# Mutating a minibinder against Legionella nitrogen regulatory protein

Target, Legionella nitrogen regulatory protein: MQLAHVLNARTVCIDSTCQSRTAVLLKISQLISNSYPELDAQQLFDAYWRRENLGSTTIGQGVTIPHIRTGNISTAKACVLKLLNPIDFGAEDKQPVDLVIALVVPEDKIDEHLQLLRTIIKQFSDAPFREQCRHTASDEHLYKLLIGRSIGMELA

Starting binder: QSIFEFFKRLANSKNAEIRQIARFFFSTFIDYAEFAEEDDDDDDDDDDDDGEEFVYDFFNELMKELKEMFSDFNDEEVFEFFDEFFNQ

The predicted pose of the binder on its target:
């Protein structure tokens, strides 16, 4: 399972307004809820907040992967937020976060969840790919980049 | 081997990236387990219930994914640890 398979164009956003970790978690919750109305924004935010309190979801180099589970869905959903104002998430490498890959996954699909996390970590550990994301000028360009990498559009 | 001791070893690795990934997945494991890890003094009892089996299934899948992920890191201590774990 790859990020492109769980992304929606409506959950990909370049943001200039978030000024705190809490604002980021609220933004991703709103974006997901707007695209998937069966997922309540307040419930998503509460779950993301609790997850952050268990330990950092950062993987370094300005990347964080907030991830939660719910019984209300049968397929994983993702949200990607690029922050024009980098935010301190307490990463061990002390780099502020500007790339947020948020996940909400079905409660009972452990292997899919772990495979998705591994795939995203590998993809965003690639410095050229991170720089491509950072150079996109619009939500649409960011979305196309994210789905092209995941579906093997390397032929281009 | 204790699940807690596994994460403790990785969190003390000389490699900062290994430590960071270990912390990421430790907190993910706690999110899945919720209660079992801190109170567990051992797991050598027979006939576990469904809840405990679920946690062991998660940990086994996680160990497979971590072995794959760290295979590119060229860390002899980590290699030795996973080799010992999977060859017992």
């Amino acid at each position: 399972m790859q990020l492109a398979h769980v992304l929606n164009a409506r959950t990909v956003c370049i943001d200039s307004t978030c000024q705190s970790r809490t604002a980021v978690l609220l933004k991703i919750s709103q974006l997901i809820s707007n695209s998937y109305p069966e997922l309540d924004a307040q419930q998503l935010f509460d779950a993301y907040w609790r997850r952050e309190n268990l330990g950092s979801t950062t993987i370094g180099q300005g990347v964080t992967i907030p991830h939660i589970r719910t019984g209300n869905i049968s397929t994983a959903k993702a949200c990607v937020l690029k922050l024009l104002n980098p935010i301190d998430f307490g990463a061990e490498d002390k780099q502020p976060v500007d790339l947020v890959i948020a996940l909400v996954v079905p409660e009972d699909k452990i292997d899919e969840h772990l495979q998705l996390l591994r795939t995203i970590i590998k993809q965003f550990s690639d410095a050229p790919f991170r720089e491509q994301c950072r150079h996109t000028a619009s939500d649409e360009h960011l979305y196309k980049l994210l789905i092209g990498r995941s579906i093997g559009m390397e032929l281009a | 081997q204790s699940i807690f001791e596994f994460f403790k070893r990785l969190a003390n690795s000389k490699n900062a990236e290994i430590r960071q990934i270990a912390r990421f997945f430790f907190s993910t494991f706690i999110d899945y387990a919720e209660f079992a890890e801190e109170d567990d003094d051992d797991d050598d009892d027979d006939d576990d219930d469904d809840g405990e089996e679920f946690v062991y299934d998660f940990f086994n899948e996680l160990m497979k994914e971590l072995k794959e992920m760290f295979s590119d890191f060229n860390d002899e201590e980590v290699f030795e640890f996973f080799d010992e774990f999977f060859n017992q």

All structures and binding changes here are computed predictions, not laboratory measurements.

## Along helices 2 and 3

Problem: Binder E65, in helix 3, touches target L114 and Q115 and forms a salt bridge with R118. Is E65→T predicted to help or hurt binding?

Solution: Neither, so the starting binder remains the parent sequence, the one each variant builds on. T65 touches target I121 instead, and binder Q20 gains contacts with target A91 and E92, perhaps offsetting the lost bridge.

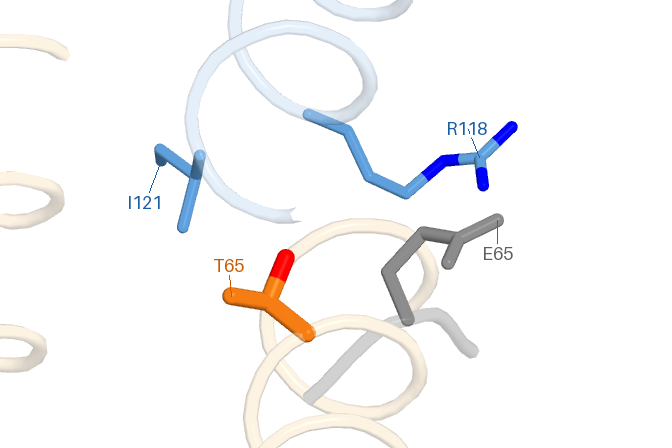
E65→T near target R118 and I121, with the old side chain gray, the new one orange and target residues blue. These views use one predicted model apiece and draw its polar contacts as dashes; the text goes by what most predictions agree on, which may be fewer bonds.

Problem: Binder I30 grazes target L54, while E65 and E68 meet target R118. Should I prioritize I30→W, E65→K and E68→K together?

Solution: No, predicted binding falls sharply, and no reliable complex emerges. The lysines may repel R118, though tryptophan's bulk could also contribute.

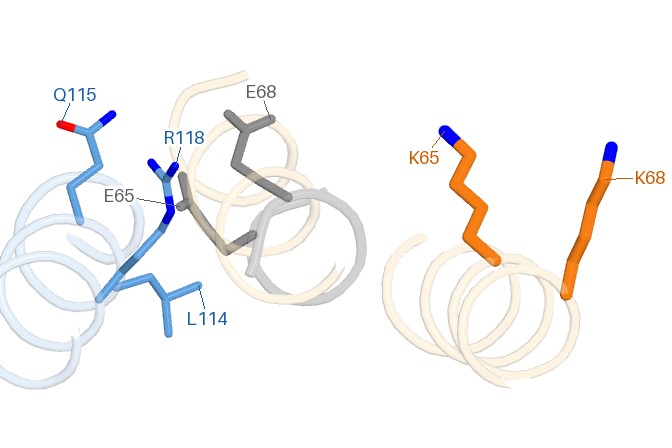
E65→K and E68→K laid onto the parent's pose, near target L114, Q115 and R118.

Problem: In helix 2, binder Q20 meets target I59 and G60, F24 nestles among T57, I59, I65, H67, L117 and I121, and Y32 touches R69, I110 and H113. Would Q20→M, F24→Q and Y32→Q make the complex more or less stable?

Solution: Much less stable in the prediction, which finds no convincing placement. Losing the aromatic rings probably leaves hydrophobic surface poorly covered, but no mutation is isolated.

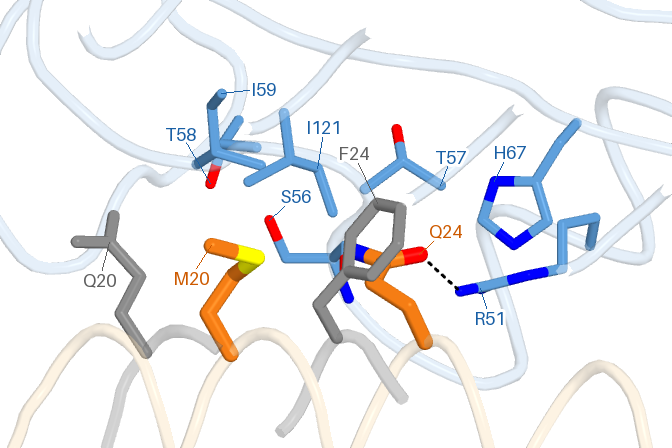
F24→Q and Q20→M near target T57, I59, H67 and I121.

Problem: Binder E34, in helix 2, has no lasting target contact. With E34→Y, does the binder hold on differently?

Solution: Not really; predicted binding is similar, and the parent sequence stays. The tyrosine finds no steady partner either.

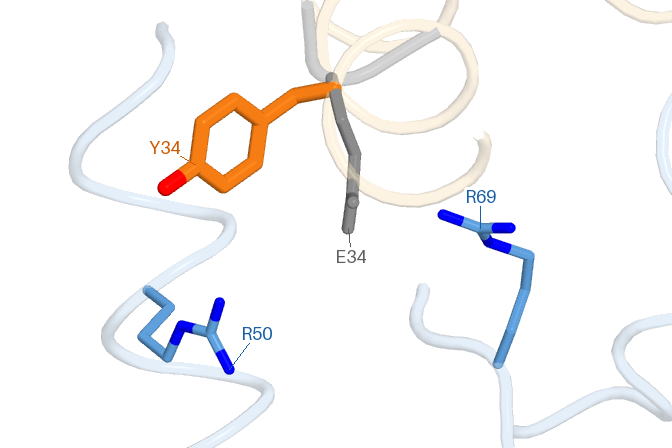
E34→Y with target R50 and R69.

Problem: Binder R19 forms a salt bridge with target E92, and F24 fills the largely hydrophobic pocket. Is R19→F with F24→R expected to enhance or reduce affinity?

Solution: It is expected to reduce it greatly, and the binder's position becomes uncertain. The pair removes a salt bridge and puts charge where a ring was buried; either could be costly.

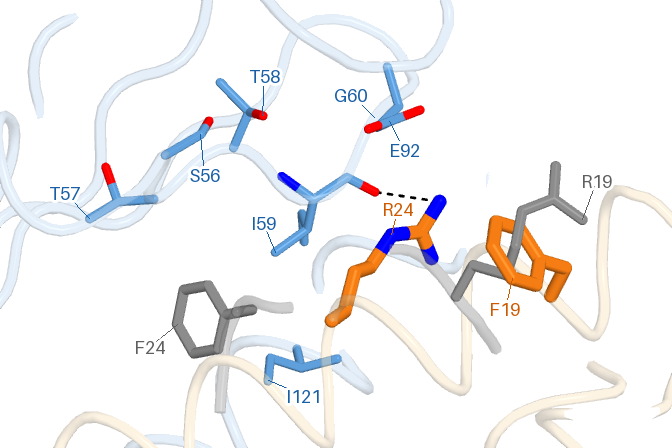
F24→R and R19→F near target I59, E92 and I121.

Problem: Binder S27 hydrogen-bonds to target R51 beside G55, Y32 hydrogen-bonds to target H113, and L62 touches target L114. Do S27→E, Y32→K and L62→Y help or hurt?

Solution: They hurt predicted binding badly, leaving no trustworthy pose. Larger side chains at 27 and 62 may crowd the interface, and K32 may repel target R69.

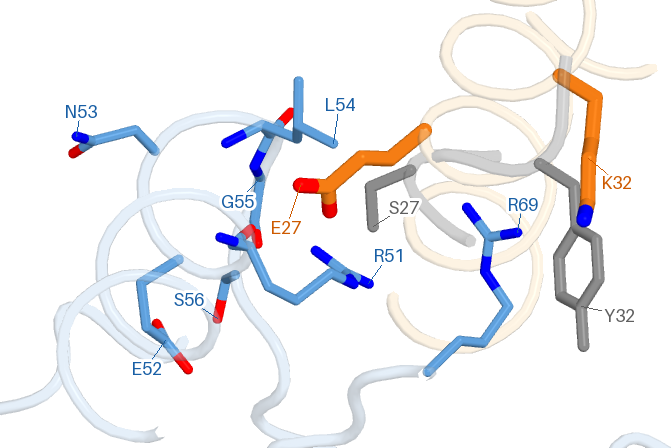
S27→E and Y32→K laid onto the parent's pose, near target R51, G55 and R69.

Problem: Binder D31 lies against target R51 and L54, with a salt bridge and backbone hydrogen bond to R69. Should I prioritize D31→E?

Solution: There is no particular reason to, as predicted binding hardly moves. E31 keeps those contacts except the bridge, while binder F25 gains target L114 and binder F35 gains E107, possibly compensating. The parent sequence stays.

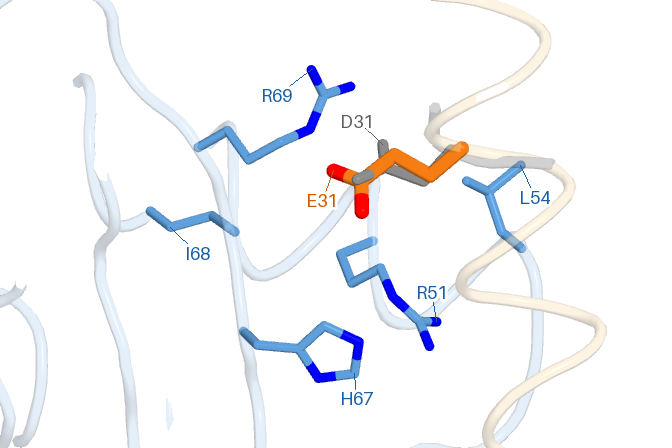
D31→E near target R51, L54 and R69.

Problem: Binder S27 bonds to target R51, and E65 pairs with target R118. Would S27→K and E65→F make the complex more or less stable?

Solution: Less stable, by prediction, with no dependable pose. Since E65→T gives up that bridge harmlessly, a long, positive lysine beside R51 is suspect, though the bulk of F65 may matter too.

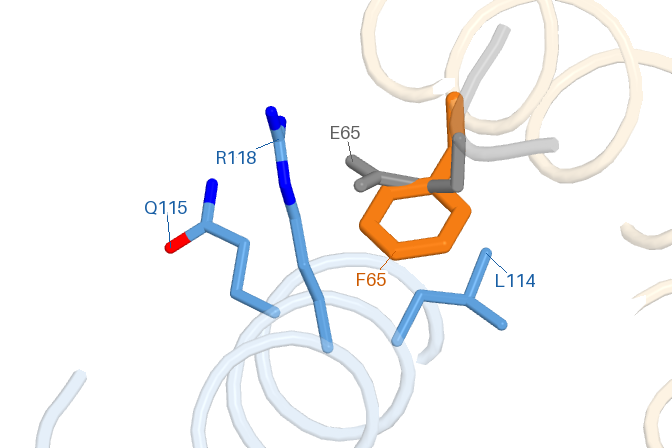
E65→F near target L114, Q115 and R118.

Problem: Binder T28 hydrogen-bonds to target R51 and H67, Y32 to H113, and E68 touches R118. With T28→S, Y32→L and E68→A, does the binder hold on differently?

Solution: Yes, it is predicted to lose hold, and its placement is unclear. Every side chain shrinks and leucine cannot bond to H113, so the fit plausibly loosens.

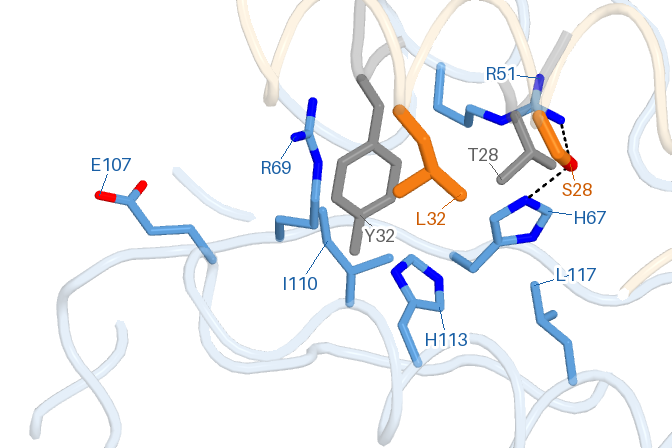
Y32→L and T28→S near target R51, H67 and H113.

Problem: Binder F24 occupies the pocket, while L62 and E65 lean on target L114. Are F24→E, L62→H and E65→P together expected to enhance or reduce affinity?

Solution: A steep reduction is expected, with no credible complex. Burying glutamate is generally costly, and proline may distort helix 3.

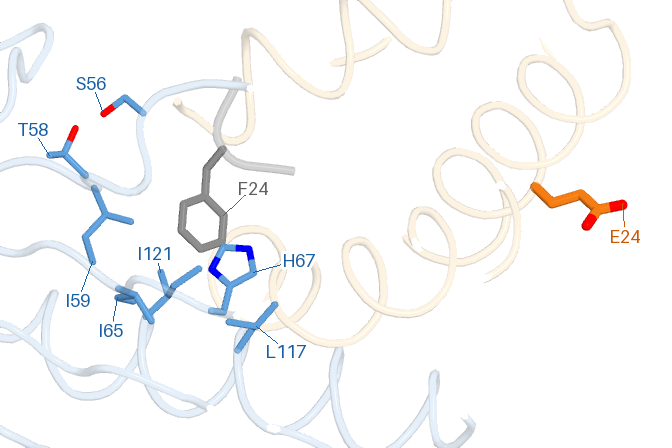
F24→E laid onto the parent's pose, near target I59, I65, L117 and I121.

Problem: Binder F25 touches target L117 and I121, D31 pairs with R69, and E65 with R118. Do F25→L, D31→E and E65→D help or hurt?

Solution: Neither, in the prediction, so the parent sequence stays. The binder shifts and L25 loses steady contact, but E31 forms salt bridges with target R51 and R69, and D65 with R118 and K122. These may balance the lost packing.

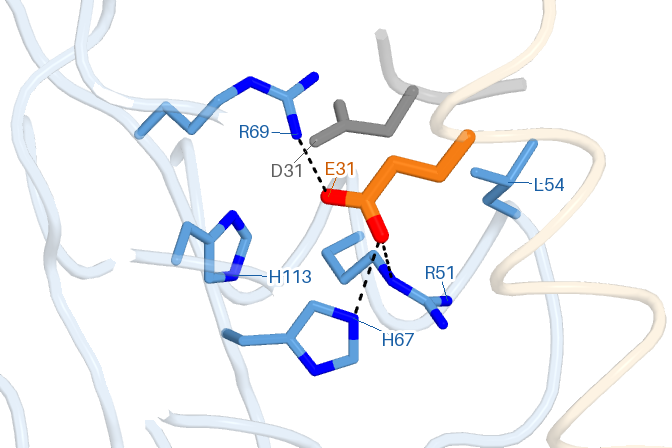
D31→E near target R51, H67 and R69.

## Helix 3 and the target's I110–K122 stretch

Problem: Binder M69 rests against target R118 and I121. Should I prioritize M69→I?

Solution: Yes, predicted binding rises, and this variant becomes the parent sequence. I69 keeps the same partners, and binder E68 gains a backbone hydrogen bond to target K122. The more rigid, branched side chain may fit more snugly.

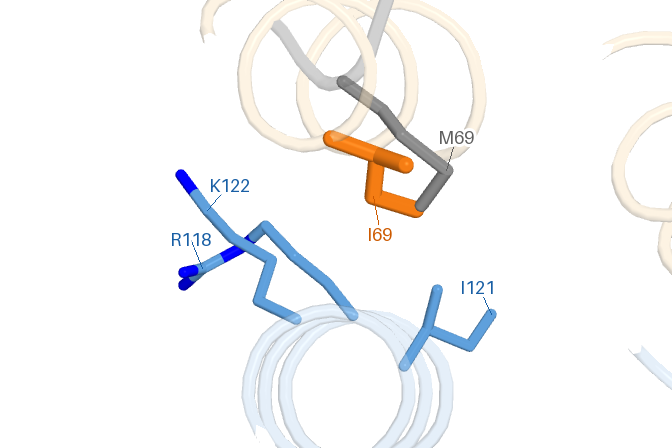
M69→I near target R118, I121 and K122.

Problem: Binder F58 covers target I110 and L114. Would F58→D make the complex more or less stable?

Solution: The modelled complex is less stable. D58 only brushes I110, and binder E61 and E65 lose contact with target D111 and Q115, respectively. A short, charged side chain apparently cannot cover this hydrophobic patch.

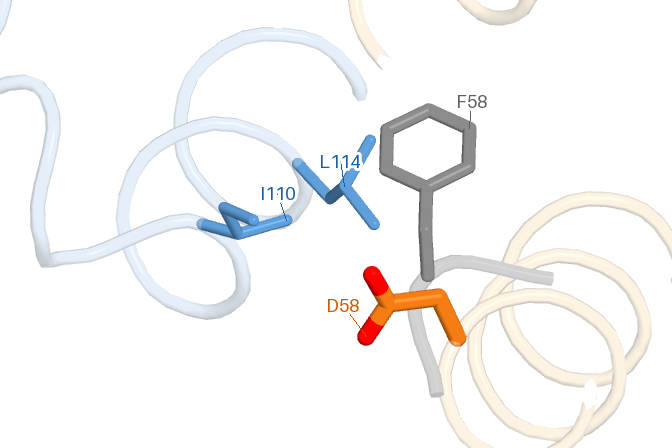
F58→D near target I110 and L114.

## Helix 2 and the periphery

Problem: Binder Q20 now touches target I59 and E92, Y32 bonds to H113, and E68 meets R118 and K122. With Q20→R, Y32→R and E68→Q, does the binder hold on differently?

Solution: Yes, its predicted hold is far weaker, with no reliable pose. Every variant lacking Y32 has fared poorly, which points to that loss without proving it responsible.

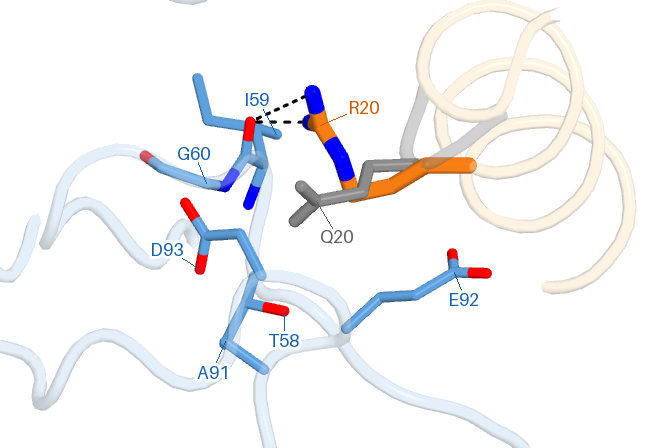
Q20→R near target I59, G60 and E92.

Problem: Binder D50, in helix 3, has no consistent target partner. Is D50→E expected to enhance or reduce affinity?

Solution: It is expected to do neither, and is not kept. E50 retains the charge and likewise stays clear of the target.

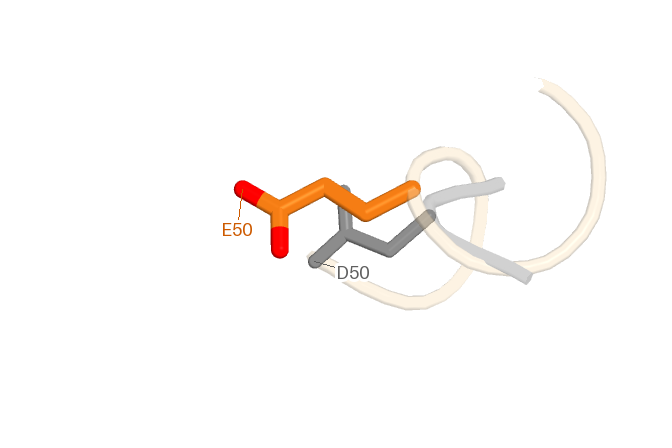
D50→E, with no target residue close enough to draw.

Problem: Binder S27 meets target R51 and G55, and F35 lies against target R69 and E107. Do S27→G and F35→D help or hurt?

Solution: They help predicted binding, and both enter the parent sequence. D35 forms a salt bridge with R69. G27 only skims R51 and L54, but binder F24's backbone now bonds to R51 and binder I30 settles against L54. Glycine may allow a closer approach, though neither mutation is tested alone.

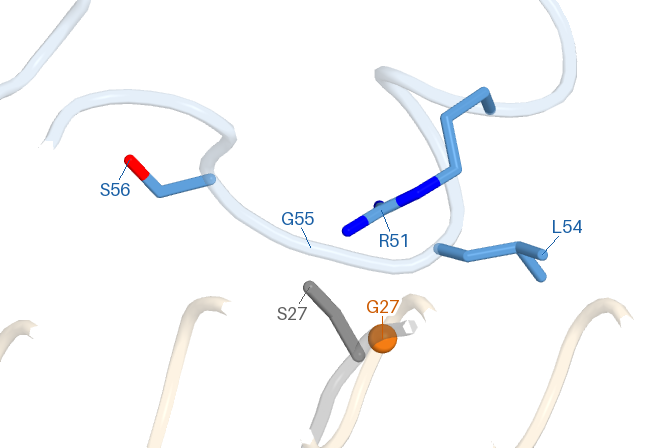
S27→G near target R51, L54 and G55.

Problem: Binder Q20 contacts target T58, I59 and E92; E61 touches D111, L114 and Q115; and S71 grazes K122. Should I prioritize Q20→R, E61→R and S71→K together?

Solution: Yes, predicted binding rises, and all are carried forward. R20 bonds to target I59's backbone and touches G60 and E92, R61 forms a salt bridge with D111, and K71 has no steady partner. Replacing like charges with opposite ones at D111 plausibly helps, but credit cannot be divided. R20 evidently can be accommodated, despite the earlier variant containing it.

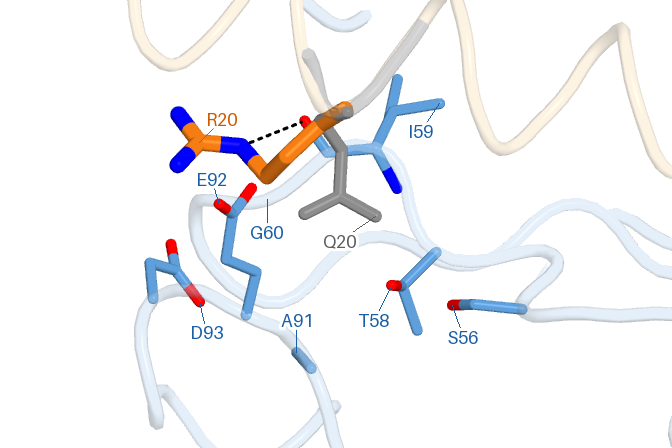
Q20→R near target I59, G60 and E92.

Problem: Binder R9, in helix 1, and E52, in helix 3, lack lasting target contacts. Would R9→T and E52→Q make the complex more or less stable?

Solution: It is predicted to be about equally stable, so neither is kept. Both positions remain outside the interface.

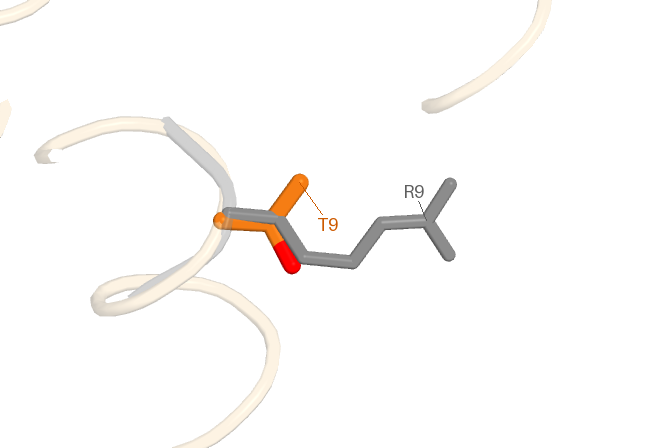
R9→T, with no target residue close enough to draw.

## What the target wants

The best design overall carries Q20→R, S27→G, F35→D, E61→R, M69→I and S71→K. It has a confidently modelled interface and far better predicted binding than the start.

Final binder: QSIFEFFKRLANSKNAEIRRIARFFFGTFIDYAEDAEEDDDDDDDDDDDDGEEFVYDFFNRLMKELKEIFKDFNDEEVFEFFDEFFNQ

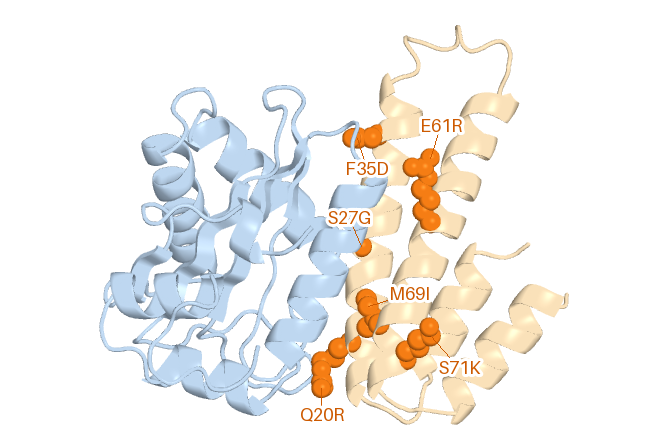
The final complex, with the target pale blue, the binder pale orange and changed side chains as orange spheres.

The predictions favor a hydrophobic center built from binder helices 2 and 3: F24 in the pocket lined by target I59, I65, L117 and I121, Y32 against I110 and H113, F58 over I110 and L114, and I69 against R118 and I121. Evidence is direct for positions 58 and 69, but comes only from combined mutations for 24 and 32.

Around that center, they favor complementary charges: binder acids at 31 and 35 for target R69, and binder arginines at 19 and 23 for E92 and at 61 for D111, with R20 reaching the I59 backbone. Position 27 appears to suit a very small residue, while 65 tolerates threonine or, in combination, aspartate.

The predictions argue against polar or charged replacements for F24 and F58 and, less directly, against losing Y32, adding bulk at 27, or placing lysines or a helix-breaking proline opposite target R118. The mutations tried at noncontacting binder positions 9, 34, 50 and 52 offer no predicted gain.